User: What is the target, and where does the binder sit on it?

Target sequence: MRRIGALVAWSFCLFALGCGSYLGSAQRAYQEGRYLEAAENLGDHEAEVPRLPPAKQANYGLYRGLSLMRLGDHDAASQWLDFAANVEQKRPGSLLPAQRRELEDARDKLAKTVETESATGPLALPTRPVSDEQP

Starting binder sequence: QVQLVESGGGLVRPGGSLRLSCAASGSTVSDYSTGWYRQAPGKQRELVARIFSFGYINYADSVKGRFTISRDNAKNAVYLQMNSLKPEDTAVYYCNAYDFGRLNNTYWGQGTQVTVSS

Here is the predicted structure of the unmutated complex.
């Protein structure tokens, strides 16, 4: 059995994390420091998220959240990291152990950032410059 | 772009209920990730509940089973039903809308006070 049929190869790409998919491309972009590319690749597929299996949903939220955090969009990052965390809580094992650790480290870091912003006063929280962040 | 107005806050006894409303104008609320945050005196702002544009809902652990977020697209509004209220729920509650199509594109309401006391 030296060659896998088209059905089996198709299945590998559909269910494997990062295999030829926009999720894999975004994960590689994030790992290589191309945060805007990662966030945009994932954003282009946002409408598909409800139909993804739990592992792909959790990975989607993780890498979109991590990329947005590096881009300085802490509110959006928090939302997507929370999404990933809730998927993992509802379906344990959706993330690898190292990914779960990275998720929790990022959420702790964002909680510290929100605490600093809250300490400057309640009116300092609602508005952020949109044009100053990496597009 | 979108303007958000909260209402429904007030004083309630422990175990009581309140329903917060967030009326949106200027844009369609279902195009946004919409949520409720709260901030108590001397504490940091925290997420309470969020409904994504595609319908996924997140709750803070402290409110799961007691609070329900919902969206009414016909009224262009988002609601927070708060049941089994505790003194720890006392805070200013803020409605928030976020457009994930743009970096740092978020909108806030002015806040509504919720006080839970004997």

Advisor: The target is a tetratricopeptide repeat protein from Polyangiaceae. Its site is mostly helical, with a hydrophobic patch of V49, P50, A76, W80 and F83 among polar residues such as Q79 and the acidic E46, D73 and D75. The binder is a 118-residue nanobody that meets it mainly through the CDR2 and CDR3 loops. Numbering is sequential along each chain, not by an antibody scheme. All structures and binding effects here are computed, not measured.

User: The first trial makes R50->V and F54->Y in CDR2 and F100->M in CDR3. Does that weaken binding?

Advisor: Yes, predicted binding is far weaker. In the starting design, binder R50 hydrogen-bonds to target Q79, while binder F54 and F100 cover the hydrophobic patch. The variant cannot be placed reliably, so its contacts offer no explanation. The starting design remains the incumbent, the best so far, on which the next trial builds.

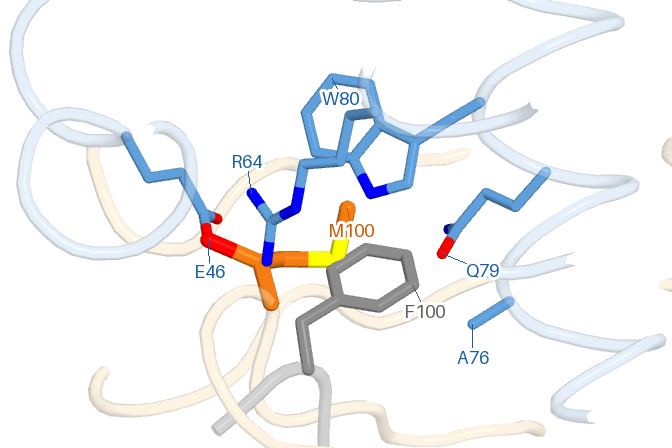
Binder F100->M near target A76, Q79 and W80, with the old side chain gray, the new one orange and target residues blue. Throughout, dashed lines are the polar contacts of just the one model drawn; the text counts only contacts that most of the models share.

User: Rank F52->M in CDR2, with Y98->K and F100->L in CDR3, against the incumbent. Which binds more strongly?

Advisor: The variant is predicted to be stronger and becomes the incumbent. Binder K98 replaces tyrosine's hydrogen bond to target D73 with a salt bridge, and lies against target D75 and A76. In a shifted pose, binder M52 and L100 keep contact with target W80 but leave Q79, and the L100 backbone gains a hydrogen bond to target R64. A positive charge plausibly suits the two aspartates, though no single mutation can take the credit.

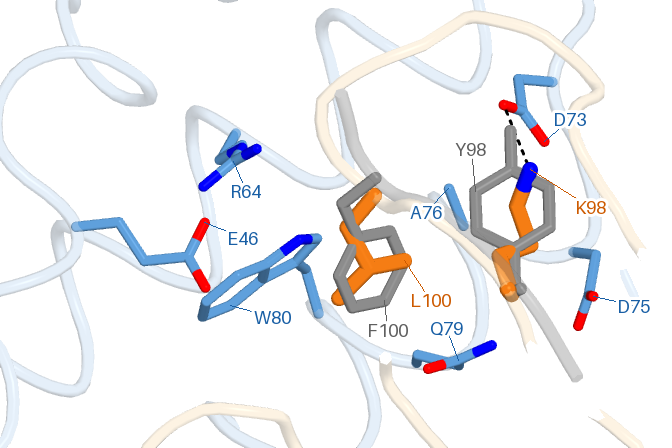
Binder F100->L and Y98->K with target R64, D73, D75, A76 and W80.

User: Does R50->Y reduce the binder's hold on the target?

Advisor: No, the modelled hold is about the same, and R50 stays. Both side chains rest against target Q79, which binder M52 also reaches as the pose shifts. This suggests that the charge at position 50 is dispensable here.

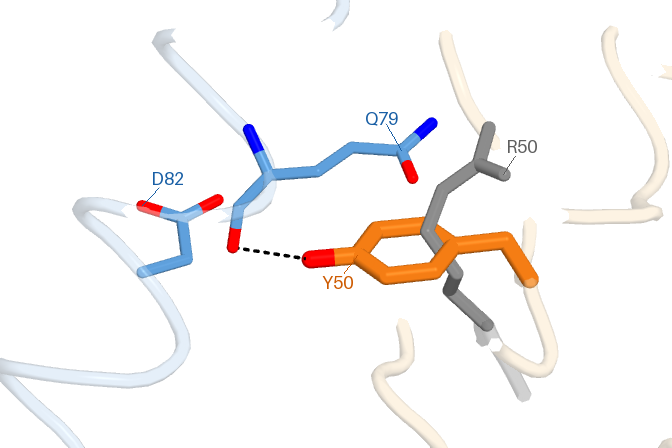
Binder R50->Y beside target Q79 and D82.

User: Is binding gained or reduced with L100->I?

Advisor: Sharply reduced in the prediction, so L100 stays. Isoleucine still touches target A76 and W80, but the pose moves and the backbone hydrogen bond to target R64 disappears. Isoleucine branches closer to the backbone than leucine, which may keep the loop from settling as before.

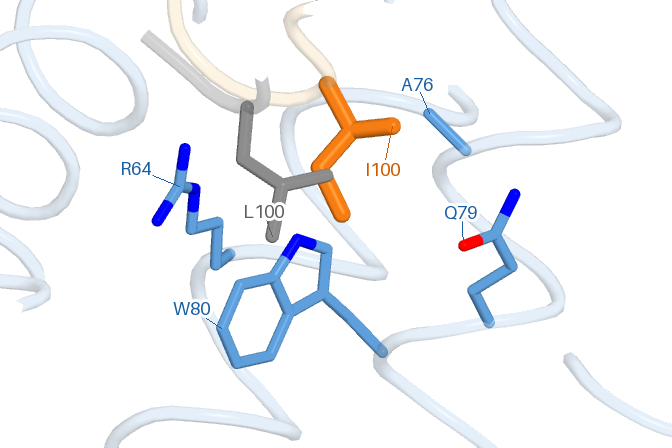
Binder L100->I with target R64, A76 and W80.

User: Do R50->L, K98->R and L100->E together weaken binding?

Advisor: Yes, computed binding falls greatly, and none is kept. Binder L50 retains contact with target Q79, and binder R98 the salt bridge to target D73. Binder E100 hydrogen-bonds to target R64 and W80, but gives up leucine's hydrophobic packing and brings a negative charge near target E46. That repulsion may contribute. Binder S33 also loses its hydrogen bond to target Q79, and a new salt bridge from binder R45 to target D75 does not rescue the design.

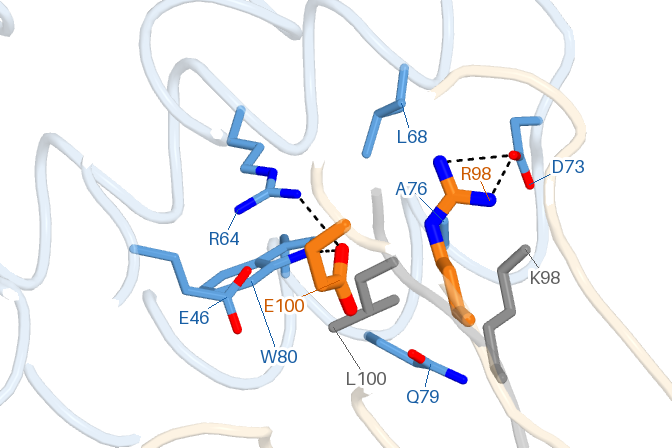
Binder L100->E and K98->R with target E46, R64, D73 and W80.

User: How do Y56->F in CDR2 and N104->G in CDR3 rank against the incumbent?

Advisor: The two designs look equivalent in predicted binding, so the incumbent stands. Without the hydroxyl, binder F56 loses a hydrogen bond to target N86, but still touches F83 and N86 and adds D82. Binder G104 loses asparagine's contacts with target D73. Nearby, binder R102 reaches target L36 while binder L103 leaves target L71. Gains and losses may cancel.

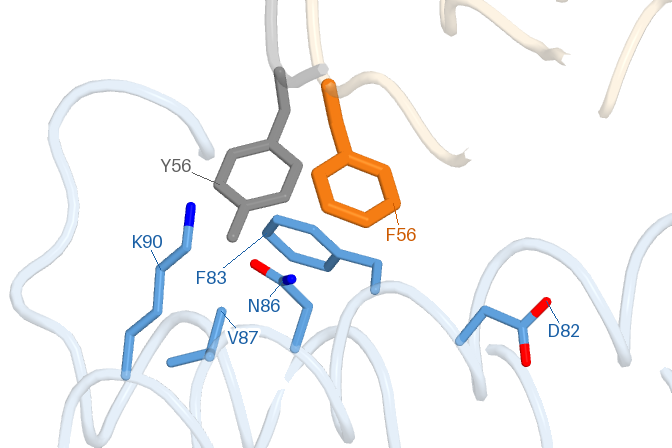
Binder Y56->F beside target D82, F83 and N86.

User: Does K98->I loosen the hold?

Advisor: Yes, the predicted hold is reduced, and K98 stays. Isoleucine lies against target D75 and Q79, but loses the A76 contact and cannot form the salt bridge to D73. This lone mutation supports the idea that charge pairing matters here.

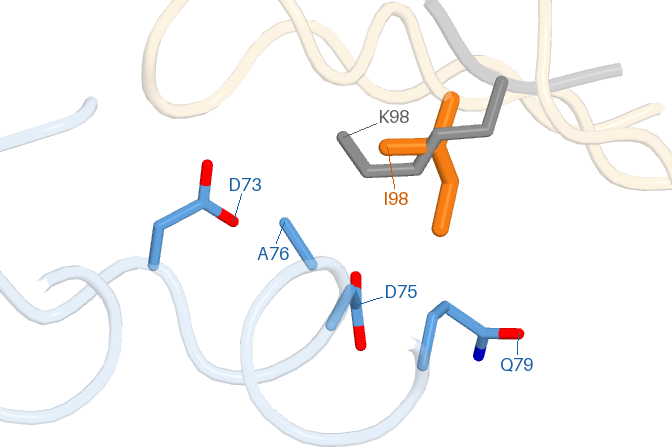
Binder K98->I with target D73, D75, A76 and Q79.

User: Is binding gained or reduced with K98->Y and N104->R?

Advisor: Greatly reduced, as modelled, so both are dropped. Binder Y98 offers target D73 a hydrogen bond in place of the salt bridge. Binder R104 keeps asparagine's packing and backbone hydrogen bond to that aspartate without pairing charges with it. Losing lysine is a plausible cause, but its effect cannot be separated from the arginine's.

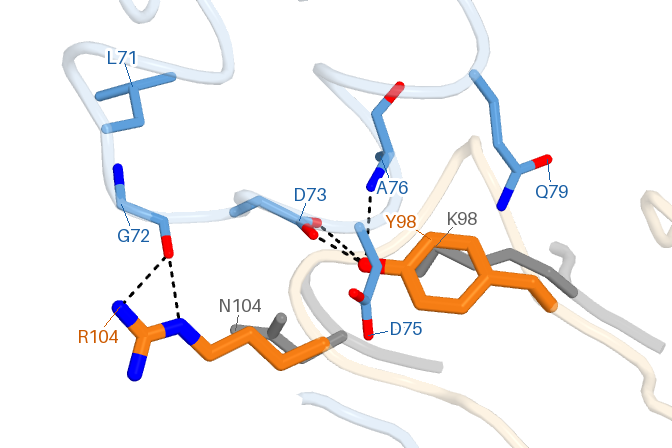
Binder K98->Y and N104->R near target D73, D75 and A76.

User: Does M52->I weaken binding?

Advisor: Yes, it is predicted to weaken it severely, and M52 stays. Both residues touch target W80, but the pose shifts. Binder N104 loses its contacts with target D73, while binder Y37 gains a hydrogen bond to target D75. Flexible, unbranched methionine may fit against the tryptophan in a way that isoleucine cannot without displacing the binder.

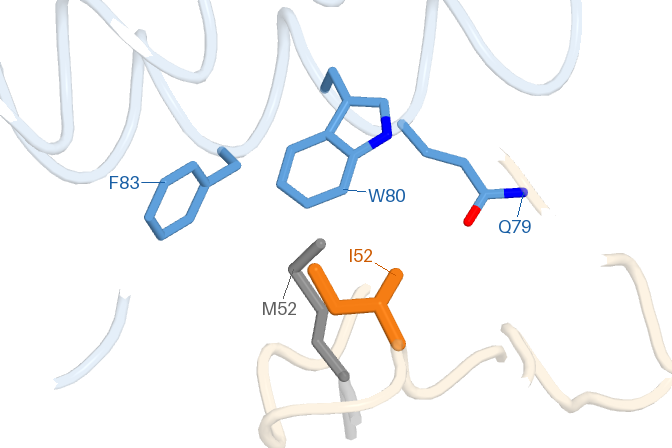
Binder M52->I with target Q79, W80 and F83.

User: Rank Y56->F plus T106->S, in CDR3, against the incumbent. Which is stronger?

Advisor: The variant has stronger computed binding and becomes the incumbent. Binder F56 again trades the hydrogen bond to target N86 for packing across D82, F83 and N86. Binder T106 only grazes target D75, and serine makes no lasting contact. In the adjusted pose, binder R45 meets target G121. Since Y56->F gives a tie when paired with N104->G, the accompanying mutation seems to matter, but neither is tested alone.

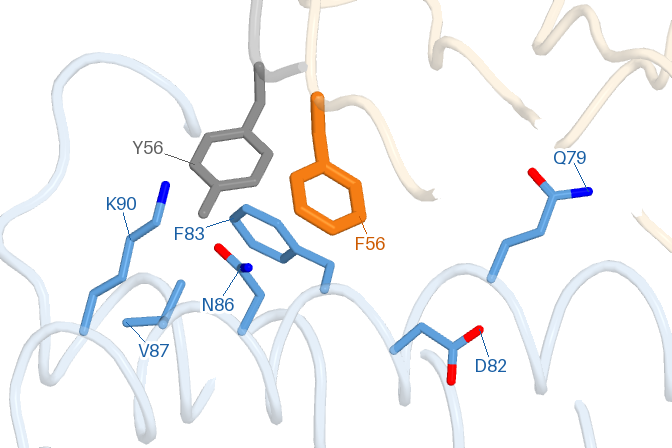
Binder Y56->F with target D82, F83, N86 and V87.

User: Do F54->Y, F56->L and, in CDR3, Y107->N reduce the hold?

Advisor: Yes, the expected hold is far weaker, and the incumbent stands. Binder Y54 touches target E46 and P50, abandoning phenylalanine's contacts with V49, W80 and F83. Binder L56 reaches only target F83, and position 107 makes no stable contact either way. The added hydroxyl may suit the hydrophobic patch poorly, and thinner packing at both CDR2 positions probably contributes.

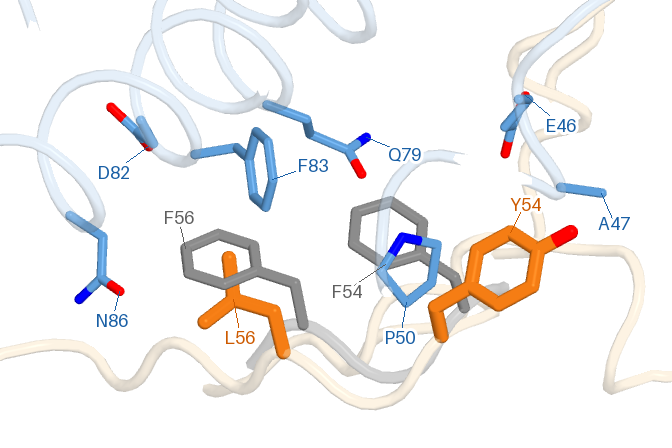
Binder F54->Y and F56->L with target E46, P50, D82, F83 and N86.

User: Is binding gained or reduced with F54->V?

Advisor: Gained, by prediction, and V54 joins the incumbent. Valine keeps the contacts with target V49, P50, W80 and F83, and adds E46, with no shift in pose. A compact hydrophobic side chain apparently fits this patch more comfortably than a ring.

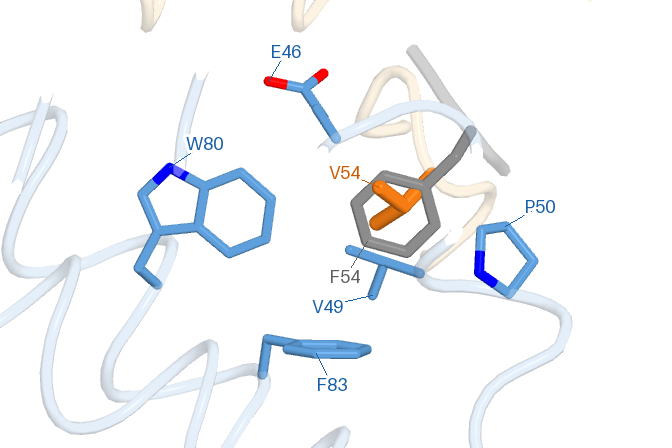
Binder F54->V among target E46, V49, P50, W80 and F83.

User: Does combining S53->F in CDR2 with K98->R and S106->D weaken binding?

Advisor: Yes, modelled binding is much weaker, so none carries forward. The binder adopts a different pose. Its F53 presses against target E46 and A47, replacing serine's hydrogen bond to E46. Binder R98 keeps the salt bridge to target D73 but loses the packing against D75 and A76. Binder D106 has no persistent contact, though its charge may be unwelcome near an acidic surface. Any of the three could contribute.

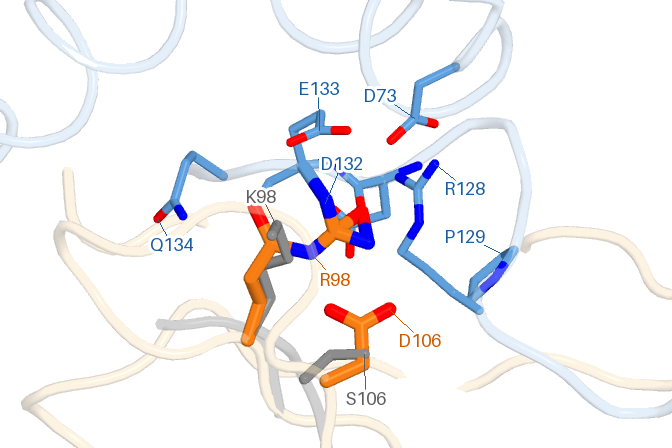
Binder K98->R and S106->D with target D73, R128, D132 and E133, the old binder laid onto the new pose.

User: Which binds more strongly, S106->K or the incumbent?

Advisor: Neither, as they are predicted to be about equal, and S106 stays. Lysine forms a salt bridge to target D75 where serine has no regular partner, but binder K98 loses its contact with that aspartate. The new pairing may simply replace an existing interaction.

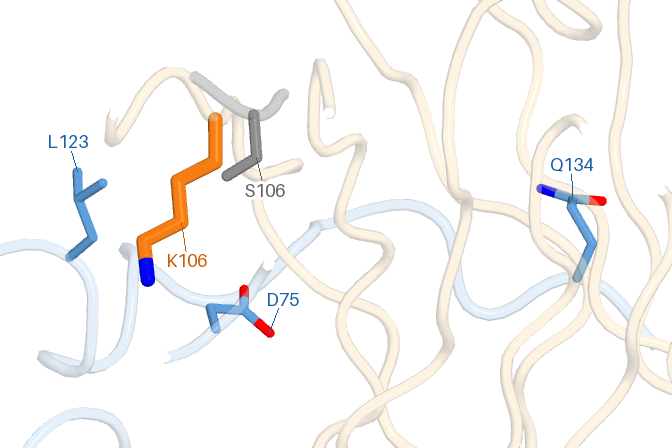
Binder S106->K with target D75, L123 and Q134.

User: Do R50->S and L100->Y lessen the hold?

Advisor: Yes, the computed hold drops steeply, and both are discarded. Binder S50 hydrogen-bonds to target Q79 in place of arginine's packing, while binder S33 loses its own bond there. Binder Y100 keeps leucine's contacts and also leans on target R64. However, binder V54 loses target E46 and binder K98 loses target D75. The larger ring may push the interface out of register, although the serine could also be responsible.

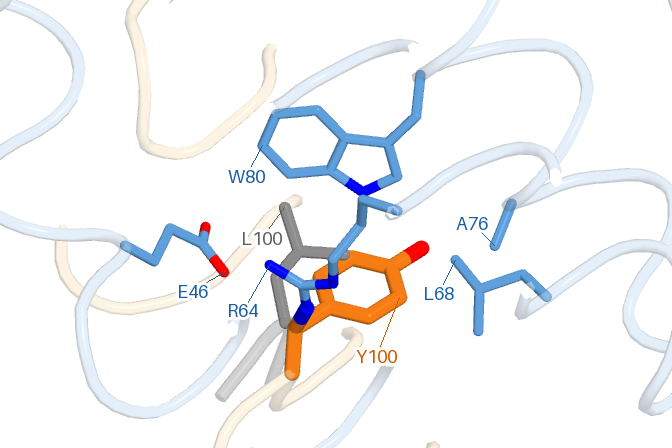
Binder L100->Y with target R64, A76 and W80, the old binder laid onto the new pose.

User: Is binding gained or reduced with S33->Y in CDR1, M52->L and V54->L?

Advisor: Heavily reduced in the prediction, so the incumbent stands. Beforehand, binder S33 hydrogen-bonds to target Q79, binder M52 touches target Q79 and W80, and binder V54 sits on the hydrophobic patch. No dependable pose emerges for the variant, so crowding by the new side chains is only a guess.

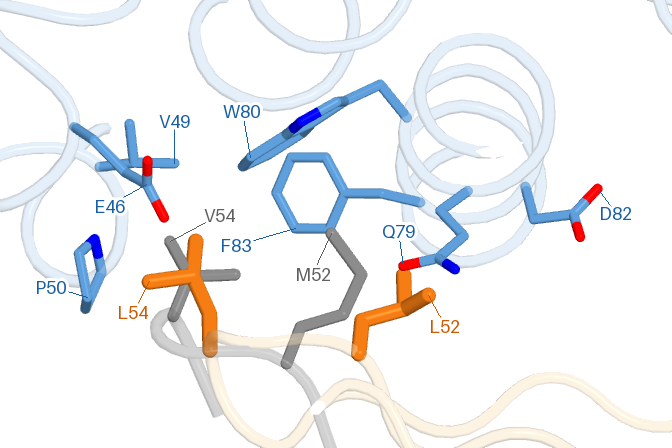
Binder V54->L and M52->L with target V49, P50, Q79, W80 and F83.

User: Which design is best overall?

Advisor: The one carrying F52->M, F54->V, Y56->F, Y98->K, F100->L and T106->S. It is predicted to bind far better than the start, with a confidently modelled interface.

Final sequence: QVQLVESGGGLVRPGGSLRLSCAASGSTVSDYSTGWYRQAPGKQRELVARIMSVGFINYADSVKGRFTISRDNAKNAVYLQMNSLKPEDTAVYYCNAKDLGRLNNSYWGQGTQVTVSS

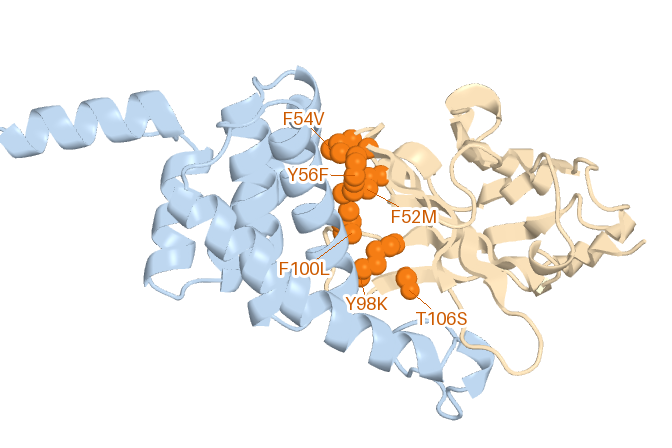
The final complex, with the target pale blue, the binder pale orange and side chains that differ from the start as orange spheres.

User: What does this target want from a binder?

Advisor: The predictions favor moderately sized hydrophobic side chains around target W80: methionine at binder position 52, valine at 54 and leucine at 100, whose backbone bonds to target R64. They also favor lysine at 98, paired with target D73, and an aromatic ring at 56 against target F83. The best design retains hydrogen bonds from binder S33, S53 and N104 to target Q79, E46 and D73, respectively.

They disfavor isoleucine at 52, 98 or 100, each tested alone. Combined mutations argue less directly against glutamate or tyrosine at 100, tyrosine at 54, arginine or tyrosine at 98, and bulky rings at 33 or 53. An added salt bridge at 106 brings no predicted gain, which suggests that a new contact must be weighed against those it disturbs.